Client: The target is a halobacterial output domain-containing protein from Natrinema, or possibly one domain of it. What is its binding site like?

Consultant: It is a patch of helices and loops, mixing aromatic and aliphatic side chains with several acidic ones. All structures and mutation effects here are inferred from computer predictions, not measured.

Client: Here is the target: MVSKTTWDRESGKTPVRAVISAVATATGIDSFELPPLYETIDPDALNTLFLSGSGDPGTRIRFRYAGYRVTVQRDGTVRVQPGPDV

And here is the starting binder, a nanobody: QVQLVESGGGLVQAGGSLRLSCGASGTDLGLYSVGWYRQASGKQRELVASIMAYYPPEYADSVKGRFTISRDNAKNTVYLQMNSLKPEDTAVYYCKAVRWIRGEYYSYWGQGTQVTVSS

Backbone model:
């Protein structure tokens, strides 16, 4: 199962918010019940990386969170995919 | 050991306001993510508002602009301010607190408080 959402500087939906949203959708678990993101990746660093406005347009970050593989891209895309063997 | 107690429910006329409280004992509620749920008679329990340590509160579409969740760590309490109440807000309201400790999930429910909105 794949969940997809977007982050957007102009709307104020940050990369961190989009990750939480996408994983909540993929799991069917309410957002506040998810494991804390900071145990997986520094939320401030994730936001700063993409909101700073610099860097390669093809930049992406992949990490595991809540049993899923999460990919965040500079184009605003957040994808959630099943664990590594899917 | 952890206990959550809801209070502040009651009977109110449509258009009125109530403030629910979720008080905790046996733990520091500030370490928890907290959600308010409601369950109307014959319906499934639904999340209406939640608050986490790192993010703005979230609300169900049916209560956006009318309900506000907030936290007072000095009083070890989470509040749900409910304004512009409608008869369809009638339900038992429950708070749920959750925390992850070293990969283990812990959750606690309160016993609920009845909110009745008359037309």
């Amino acid at each position: 199962m794949v969940s997809k959402t977007t982050w957007d500087r102009e709307s104020g939906k940050t990369p961190v918010r989009a990750v939480i949203s996408a994983v909540a959708t993929a799991t069917g678990i309410d957002s506040f019940e998810l494991p804390p993101l900071y145990e997986t990746i520094d939320p401030d660093a994730l936001n700063t990386l993409f909101l700073s406005g610099s860097g390669d347009p093809g930049t992406r970050i992949r990490f595991r969170y809540a049993g899923y593989r999460v990919t965040v891209q500079r184009d605003g895309t957040v994808r959630v995919q099943p664990g590594p063997d899917v | 050991q952890v206990q959550l107690v809801e209070s502040g429910g009651g009977l109110v006329q449509a258009g009125g306001s109530l403030r629910l409280s979720c008080g905790a004992s046996g733990t520091d509620l500030g370490l928890y993510s907290v959600g308010w749920y409601r369950q109307a008679s014959g319906k499934q329990r639904e999340l209406v508002a939640s608050i986490m340590a790192y993010y703005p509160p979230e609300y169900a579409d049916s209560v956006k602009g009318r309900f506000t969740i907030s936290r007072d760590n000095a009083k070890n309490t989470v509040y749900l301010q409910m304004n512009s109440l409608k008869p369809e807000d009638t339900a038992v309201y429950y708070c749920k607190a959750v925390r992850w400790i070293r990969g283990e999930y812990y959750s606690y429910w309160g016993q609920g408080t009845q909110v009745t909105v008359s037309s």

How do they meet?

Consultant: Numbering runs sequentially along each chain, not by an antibody scheme. Target Phe32 lies among binder Ser33, Tyr37, Leu47, Ser50, Met52 and Val98. Next to it, target Glu33 forms a salt bridge with binder Lys96, while binder Trp100 hydrogen-bonds to the target's backbone.

Client: What does the mutant Y54L/V98T do?

Consultant: Predicted affinity decreases sharply. In the starting binder, Tyr54 of CDR2 rests on target Tyr38, and Val98 of CDR3 on target Phe32 and Glu33. The mutant cannot be placed reliably. Losing an aromatic ring or adding a hydroxyl to a nonpolar contact could each be responsible.

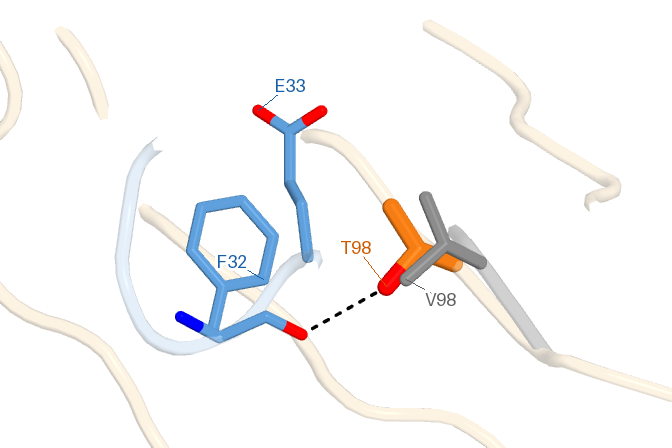
V98T beside target Phe32 and Glu33, with the old side chain gray, the new one orange and target residues blue. Throughout, dashed lines are the polar contacts of just the one model drawn; the text goes by what most predictions agree on, which may be fewer bonds.

Client: And P56D/V98A?

Consultant: It is expected to be a weaker binder, with no dependable pose. CDR2's Pro56 only grazes target Arg17, but may help shape its loop, and alanine at binder 98 offers less surface to target Phe32. Either mutation might matter.

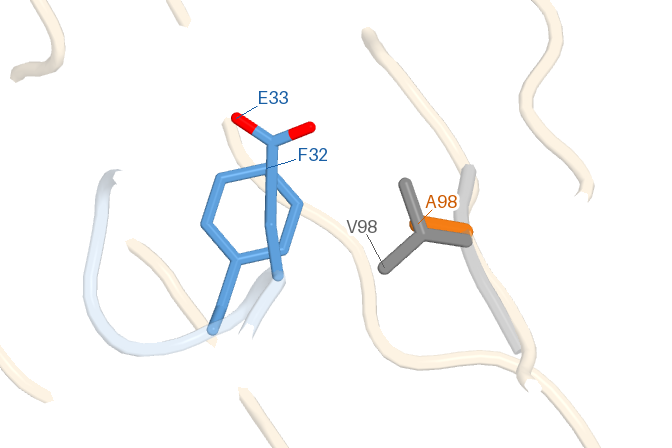
V98A with target Phe32 and Glu33.

Client: What about G35K/Y54G?

Consultant: This pair is computed to be highly unfavorable, and its binding geometry is uncertain. Gly35 in CDR1 lies just within reach of target Phe32, so lysine may crowd that ring. Glycine at binder 54 also removes the side chain that meets target Tyr38.

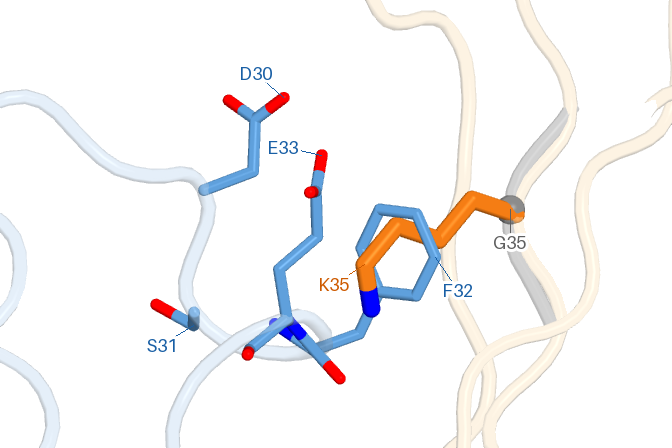
G35K laid onto the earlier pose, near target Asp30, Ser31, Phe32 and Glu33.

Client: How does G35N/Y55L fare?

Consultant: It is predicted to impair binding severely. CDR2's Tyr55 lies against target Val16 and Ile20, nonpolar partners that leucine could in principle suit. That casts suspicion on asparagine crowding target Phe32, but no reliable pose supports the idea.

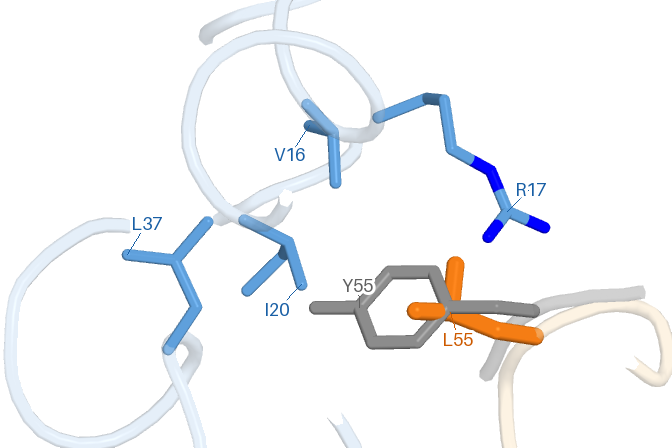
Y55L laid onto the earlier pose, with target Val16, Arg17, Ile20 and Leu37.

Client: What happens with E58I/Y105R?

Consultant: Predicted affinity increases, and this becomes the running best. In CDR3, Tyr105's hydrogen bond to target Glu33 gives way to an arginine salt bridge. In CDR2, Glu58 gives up a salt bridge to target Arg17 and a hydrogen bond to target Ser31, which isoleucine only brushes. The new charge pair plausibly outweighs those losses, though neither mutation is tested alone.

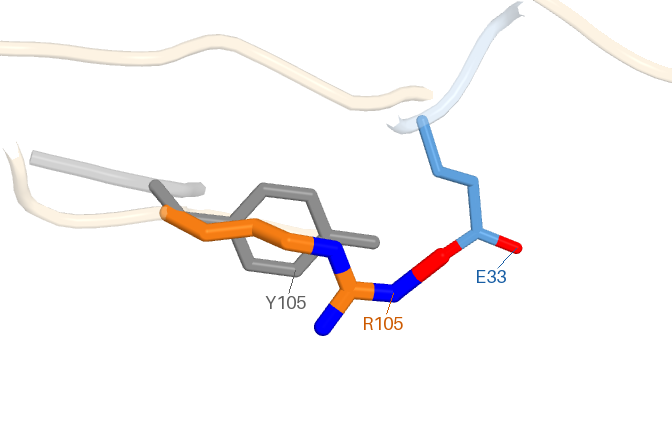
Y105R beside target Glu33.

Client: Building on that, S50H/R105L?

Consultant: A much weaker binder is expected, and no clear pose emerges. Leucine cannot keep the salt bridge to target Glu33, while histidine may be too bulky where CDR2's Ser50 meets target Phe32.

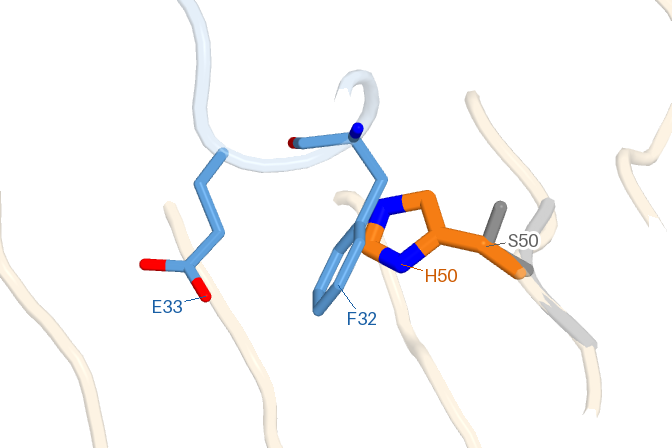
S50H laid onto the earlier pose, beside target Phe32 and Glu33.

Client: And S33A/Y54R?

Consultant: The pair is predicted to improve binding, and both mutations carry forward. Binder Arg54 keeps the contacts that tyrosine now makes with target Tyr38 and Pro43, and adds salt bridges to target Asp42 and Asp44. Its long stem and positive tip seem suited to that mixed surface. Ala33 in CDR1 touches target Phe32 as serine does, while binder Met52 loses contact with target Ser31. The credit cannot be divided between the mutations.

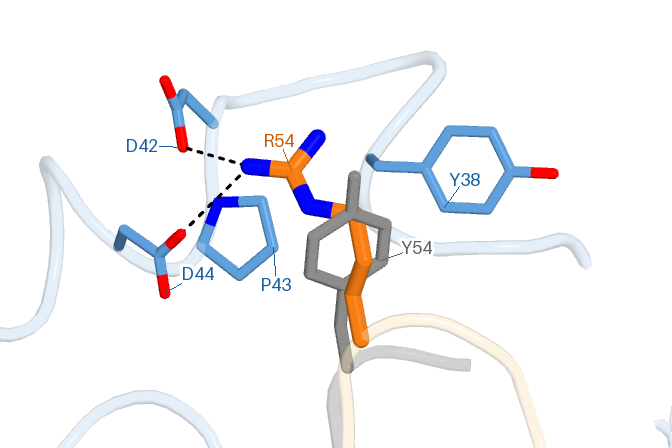
Y54R with target Tyr38, Asp42, Pro43 and Asp44.

Client: What does A33S/S50G give?

Consultant: Predicted affinity decreases steeply. The binder's restored Ser33 touches target Phe32 and hydrogen-bonds to its backbone, but Gly50 hardly reaches that residue, and binder Tyr55 loses a contact with target Arg17. The extra hydrogen bond apparently fails to offset looser packing.

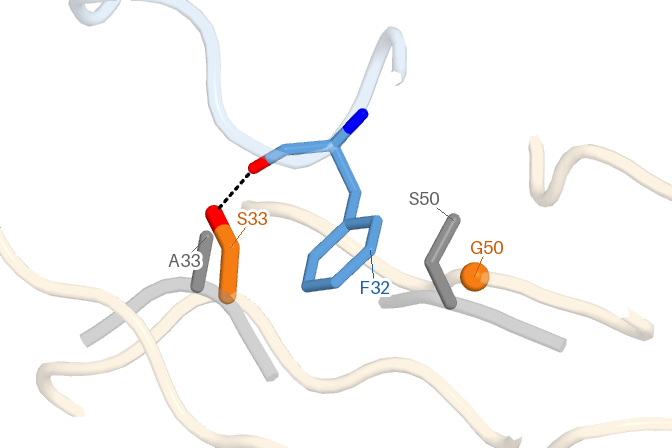
A33S/S50G around target Phe32.

Client: How about V98E/R105K?

Consultant: It is computed to be very unfavorable, leaving no trustworthy pose. Glutamate at binder 98 would put a negative charge beside target Glu33, probably repelling it. Lysine keeps the positive charge at binder 105, but may not reproduce arginine's reach and geometry.

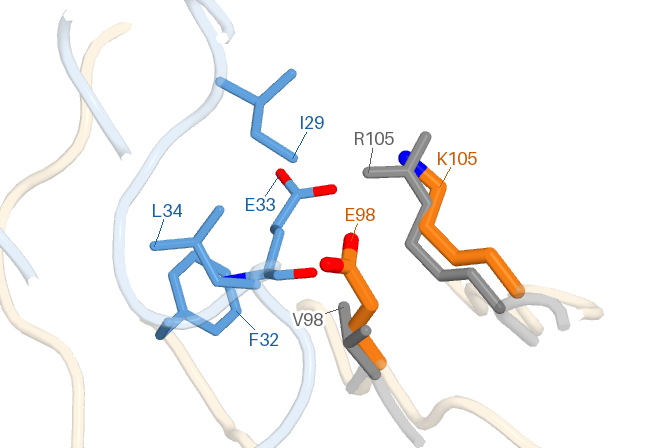
V98E/R105K laid onto the earlier pose, with target Ile29, Phe32, Glu33 and Leu34.

Client: And two threonines, S50T/R105T?

Consultant: They are predicted to impair binding greatly. Binder Thr50 still meets target Phe32, but Thr105 scarcely reaches target Glu33, and that salt bridge is gone. Binder Trp100 also loses its hydrogen bonds to the backbone of target Glu33 and Leu34, so the disturbance seems to spread beyond the mutated positions.

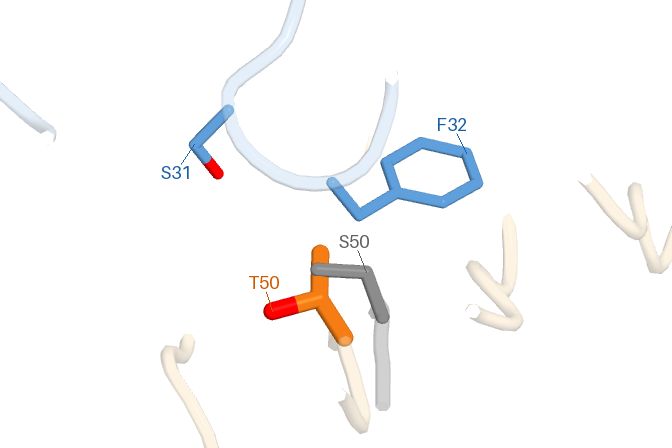
S50T beside target Ser31 and Phe32.

Client: What about P57D alone?

Consultant: Predicted affinity is essentially unchanged, and the running best keeps proline. Neither residue at this CDR2 position makes a lasting contact with the target, which probably explains the indifference.

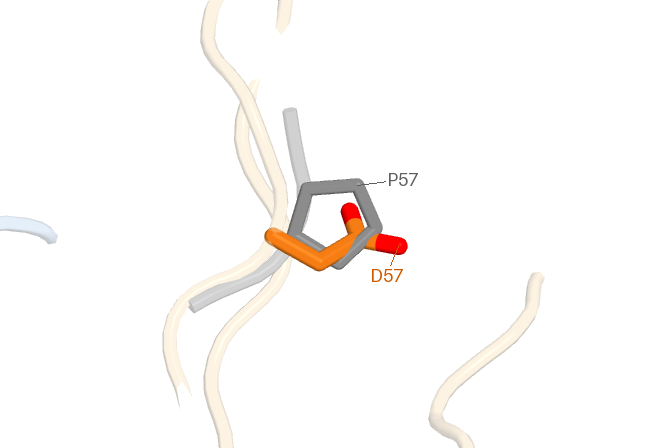
P57D, with no target residue near enough to be drawn.

Client: And V98M?

Consultant: This mutant is expected to be a far weaker binder. Methionine touches target Phe32 and Glu33 just as valine does, so the contacts do not explain it. Perhaps the position needs valine's compact, branched shape, since being hydrophobic is evidently not enough.

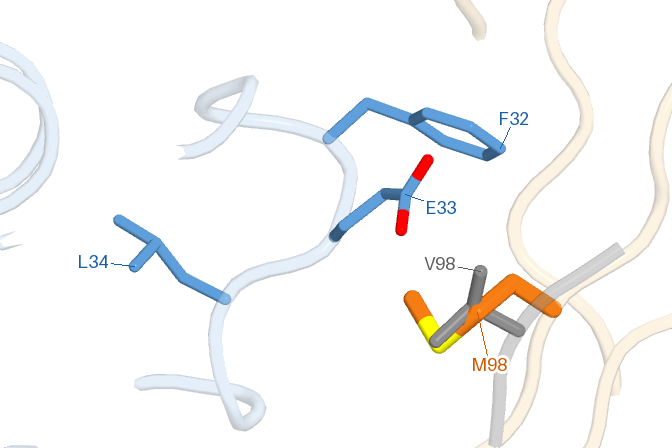
V98M with target Phe32, Glu33 and Leu34.

Client: What comes of G35N/R105L?

Consultant: Predicted affinity decreases markedly, and the complex is poorly defined. Leucine removes a charge partner of target Glu33, and asparagine adds bulk near target Phe32. Both mutations also appear in earlier unfavorable pairs, so both remain suspects.

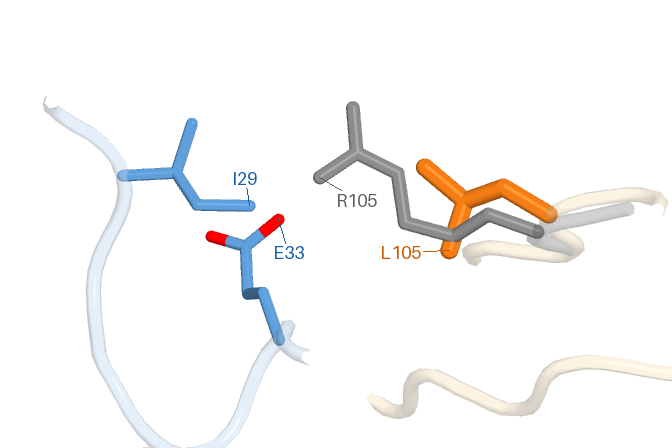
R105L laid onto the earlier pose, with target Ile29 and Glu33.

Client: And G35N/V98G?

Consultant: The combination is computed to be strongly unfavorable, without a credible pose. Glycine strips away binder Val98's packing against target Phe32 and Glu33, and the added side chain at binder 35 may compound the harm.

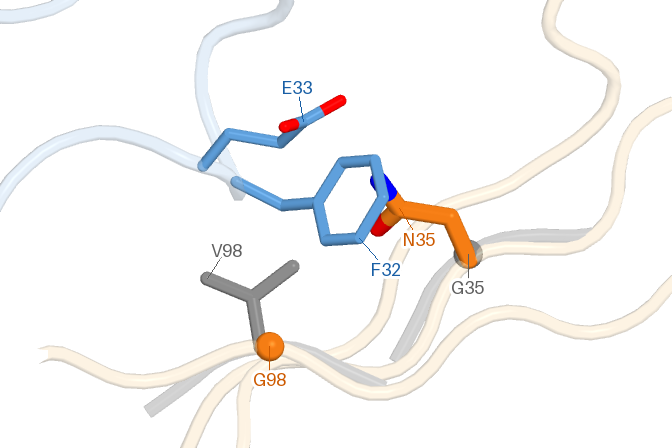
G35N/V98G laid onto the earlier pose, beside target Phe32 and Glu33.

Client: What about G35N/S50W?

Consultant: It is predicted to impair binding badly. Two small binder residues bordering target Phe32 grow at once, likely filling the space its ring needs. The mutant has no settled placement to confirm this.

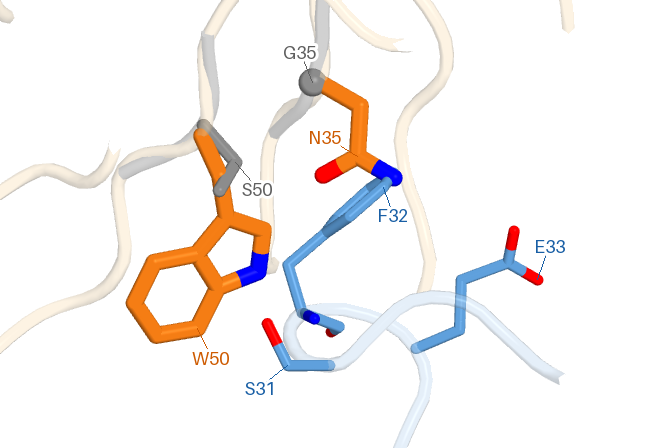
G35N/S50W laid onto the earlier pose, with target Ser31, Phe32 and Glu33.

Client: How does M52L/R105Y do?

Consultant: A much weaker binder is expected, and its contacts are uncertain. Returning to tyrosine gives up binder Arg105's salt bridge with target Glu33. Branched leucine may also fit target Phe32 less well than CDR2's flexible Met52.

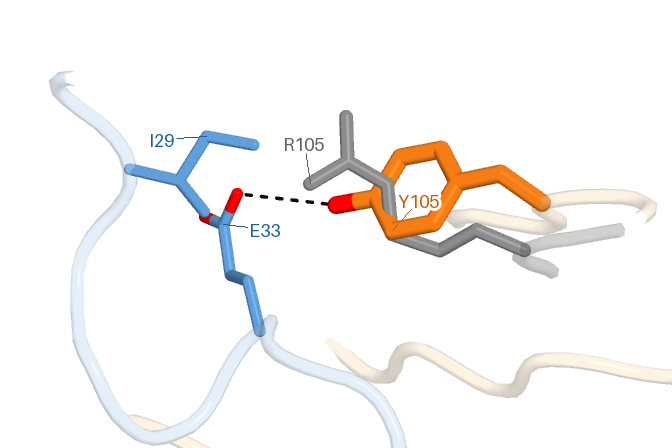
R105Y with target Ile29 and Glu33.

Client: And Y55I?

Consultant: Predicted affinity increases, making this the running best. Binder Ile55 keeps tyrosine's contacts with target Val16 and Ile20 and drops the one with target Arg17, while binder Ala53 gains a contact with target Tyr38. A smaller aliphatic group may let CDR2 settle more snugly. This hints that G35N is the trouble in G35N/Y55L, though leucine and isoleucine differ in shape.

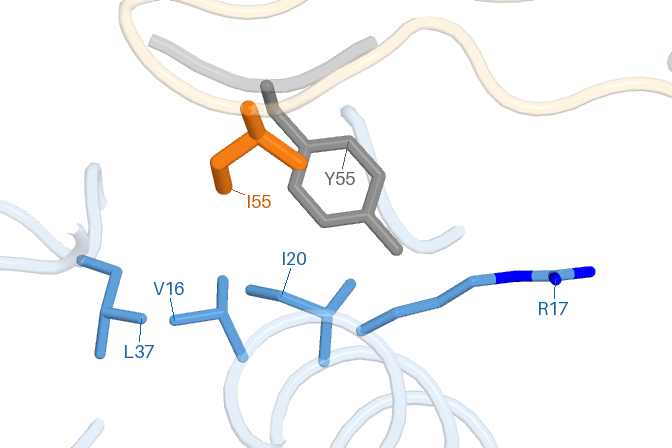
Y55I with target Val16, Arg17, Ile20 and Leu37.

Client: What does M52A/A53R do?

Consultant: It is computed to be unfavorable. Binder Arg53 keeps the packing against target Tyr38 and adds a hydrogen bond to it, but Ala52 loses methionine's contact with target Phe32. That loss plausibly costs more than the new bond returns.

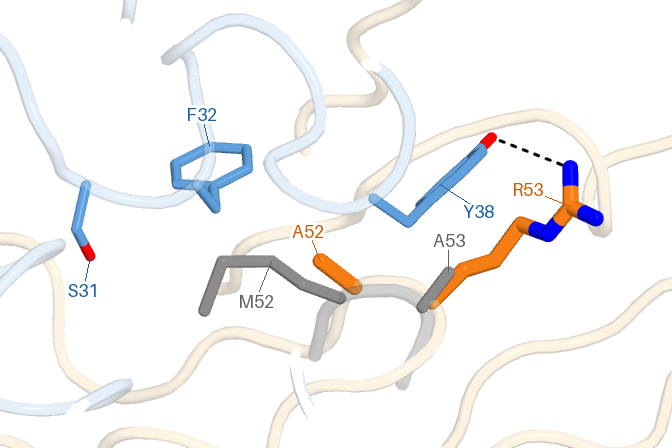
M52A/A53R with target Ser31, Phe32 and Tyr38.

Client: Which design is best overall?

Consultant: The one carrying S33A/Y54R/Y55I/E58I/Y105R. It is expected to be a far stronger binder than the start, and its interface is predicted with moderate confidence.

Its sequence is: QVQLVESGGGLVQAGGSLRLSCGASGTDLGLYAVGWYRQASGKQRELVASIMARIPPIYADSVKGRFTISRDNAKNTVYLQMNSLKPEDTAVYYCKAVRWIRGERYSYWGQGTQVTVSS

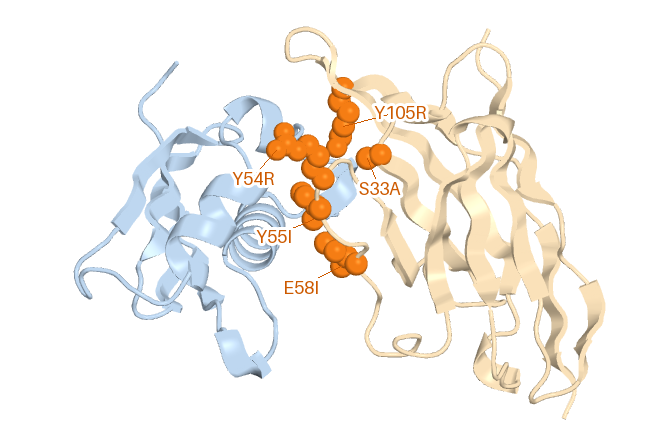
The whole final complex, with the target pale blue, the binder pale orange and the side chains that differ from the start as orange spheres.

Client: So what does this target want from a binder?

Consultant: The predictions favor a close-fitting pocket for target Phe32, built from small binder residues (Ala33, Gly35 and Ser50) and larger packing ones (Tyr37, Leu47, Met52 and Val98). They favor positive partners for target Glu33, namely binder Lys96 and Arg105, with binder Trp100 holding the neighboring backbone. In CDR2, they favor Arg54 reaching target Asp42 and Asp44, and compact, nonpolar Ile55 against target Val16 and Ile20.

On the binder, they argue against enlarging Gly35, replacing Ser50 or Val98, shortening Met52 and giving up Arg105. Of these preferences, only isoleucine over tyrosine at 55 and valine over methionine at 98 rest on single mutations. The others are inferred from paired mutations or modelled contacts.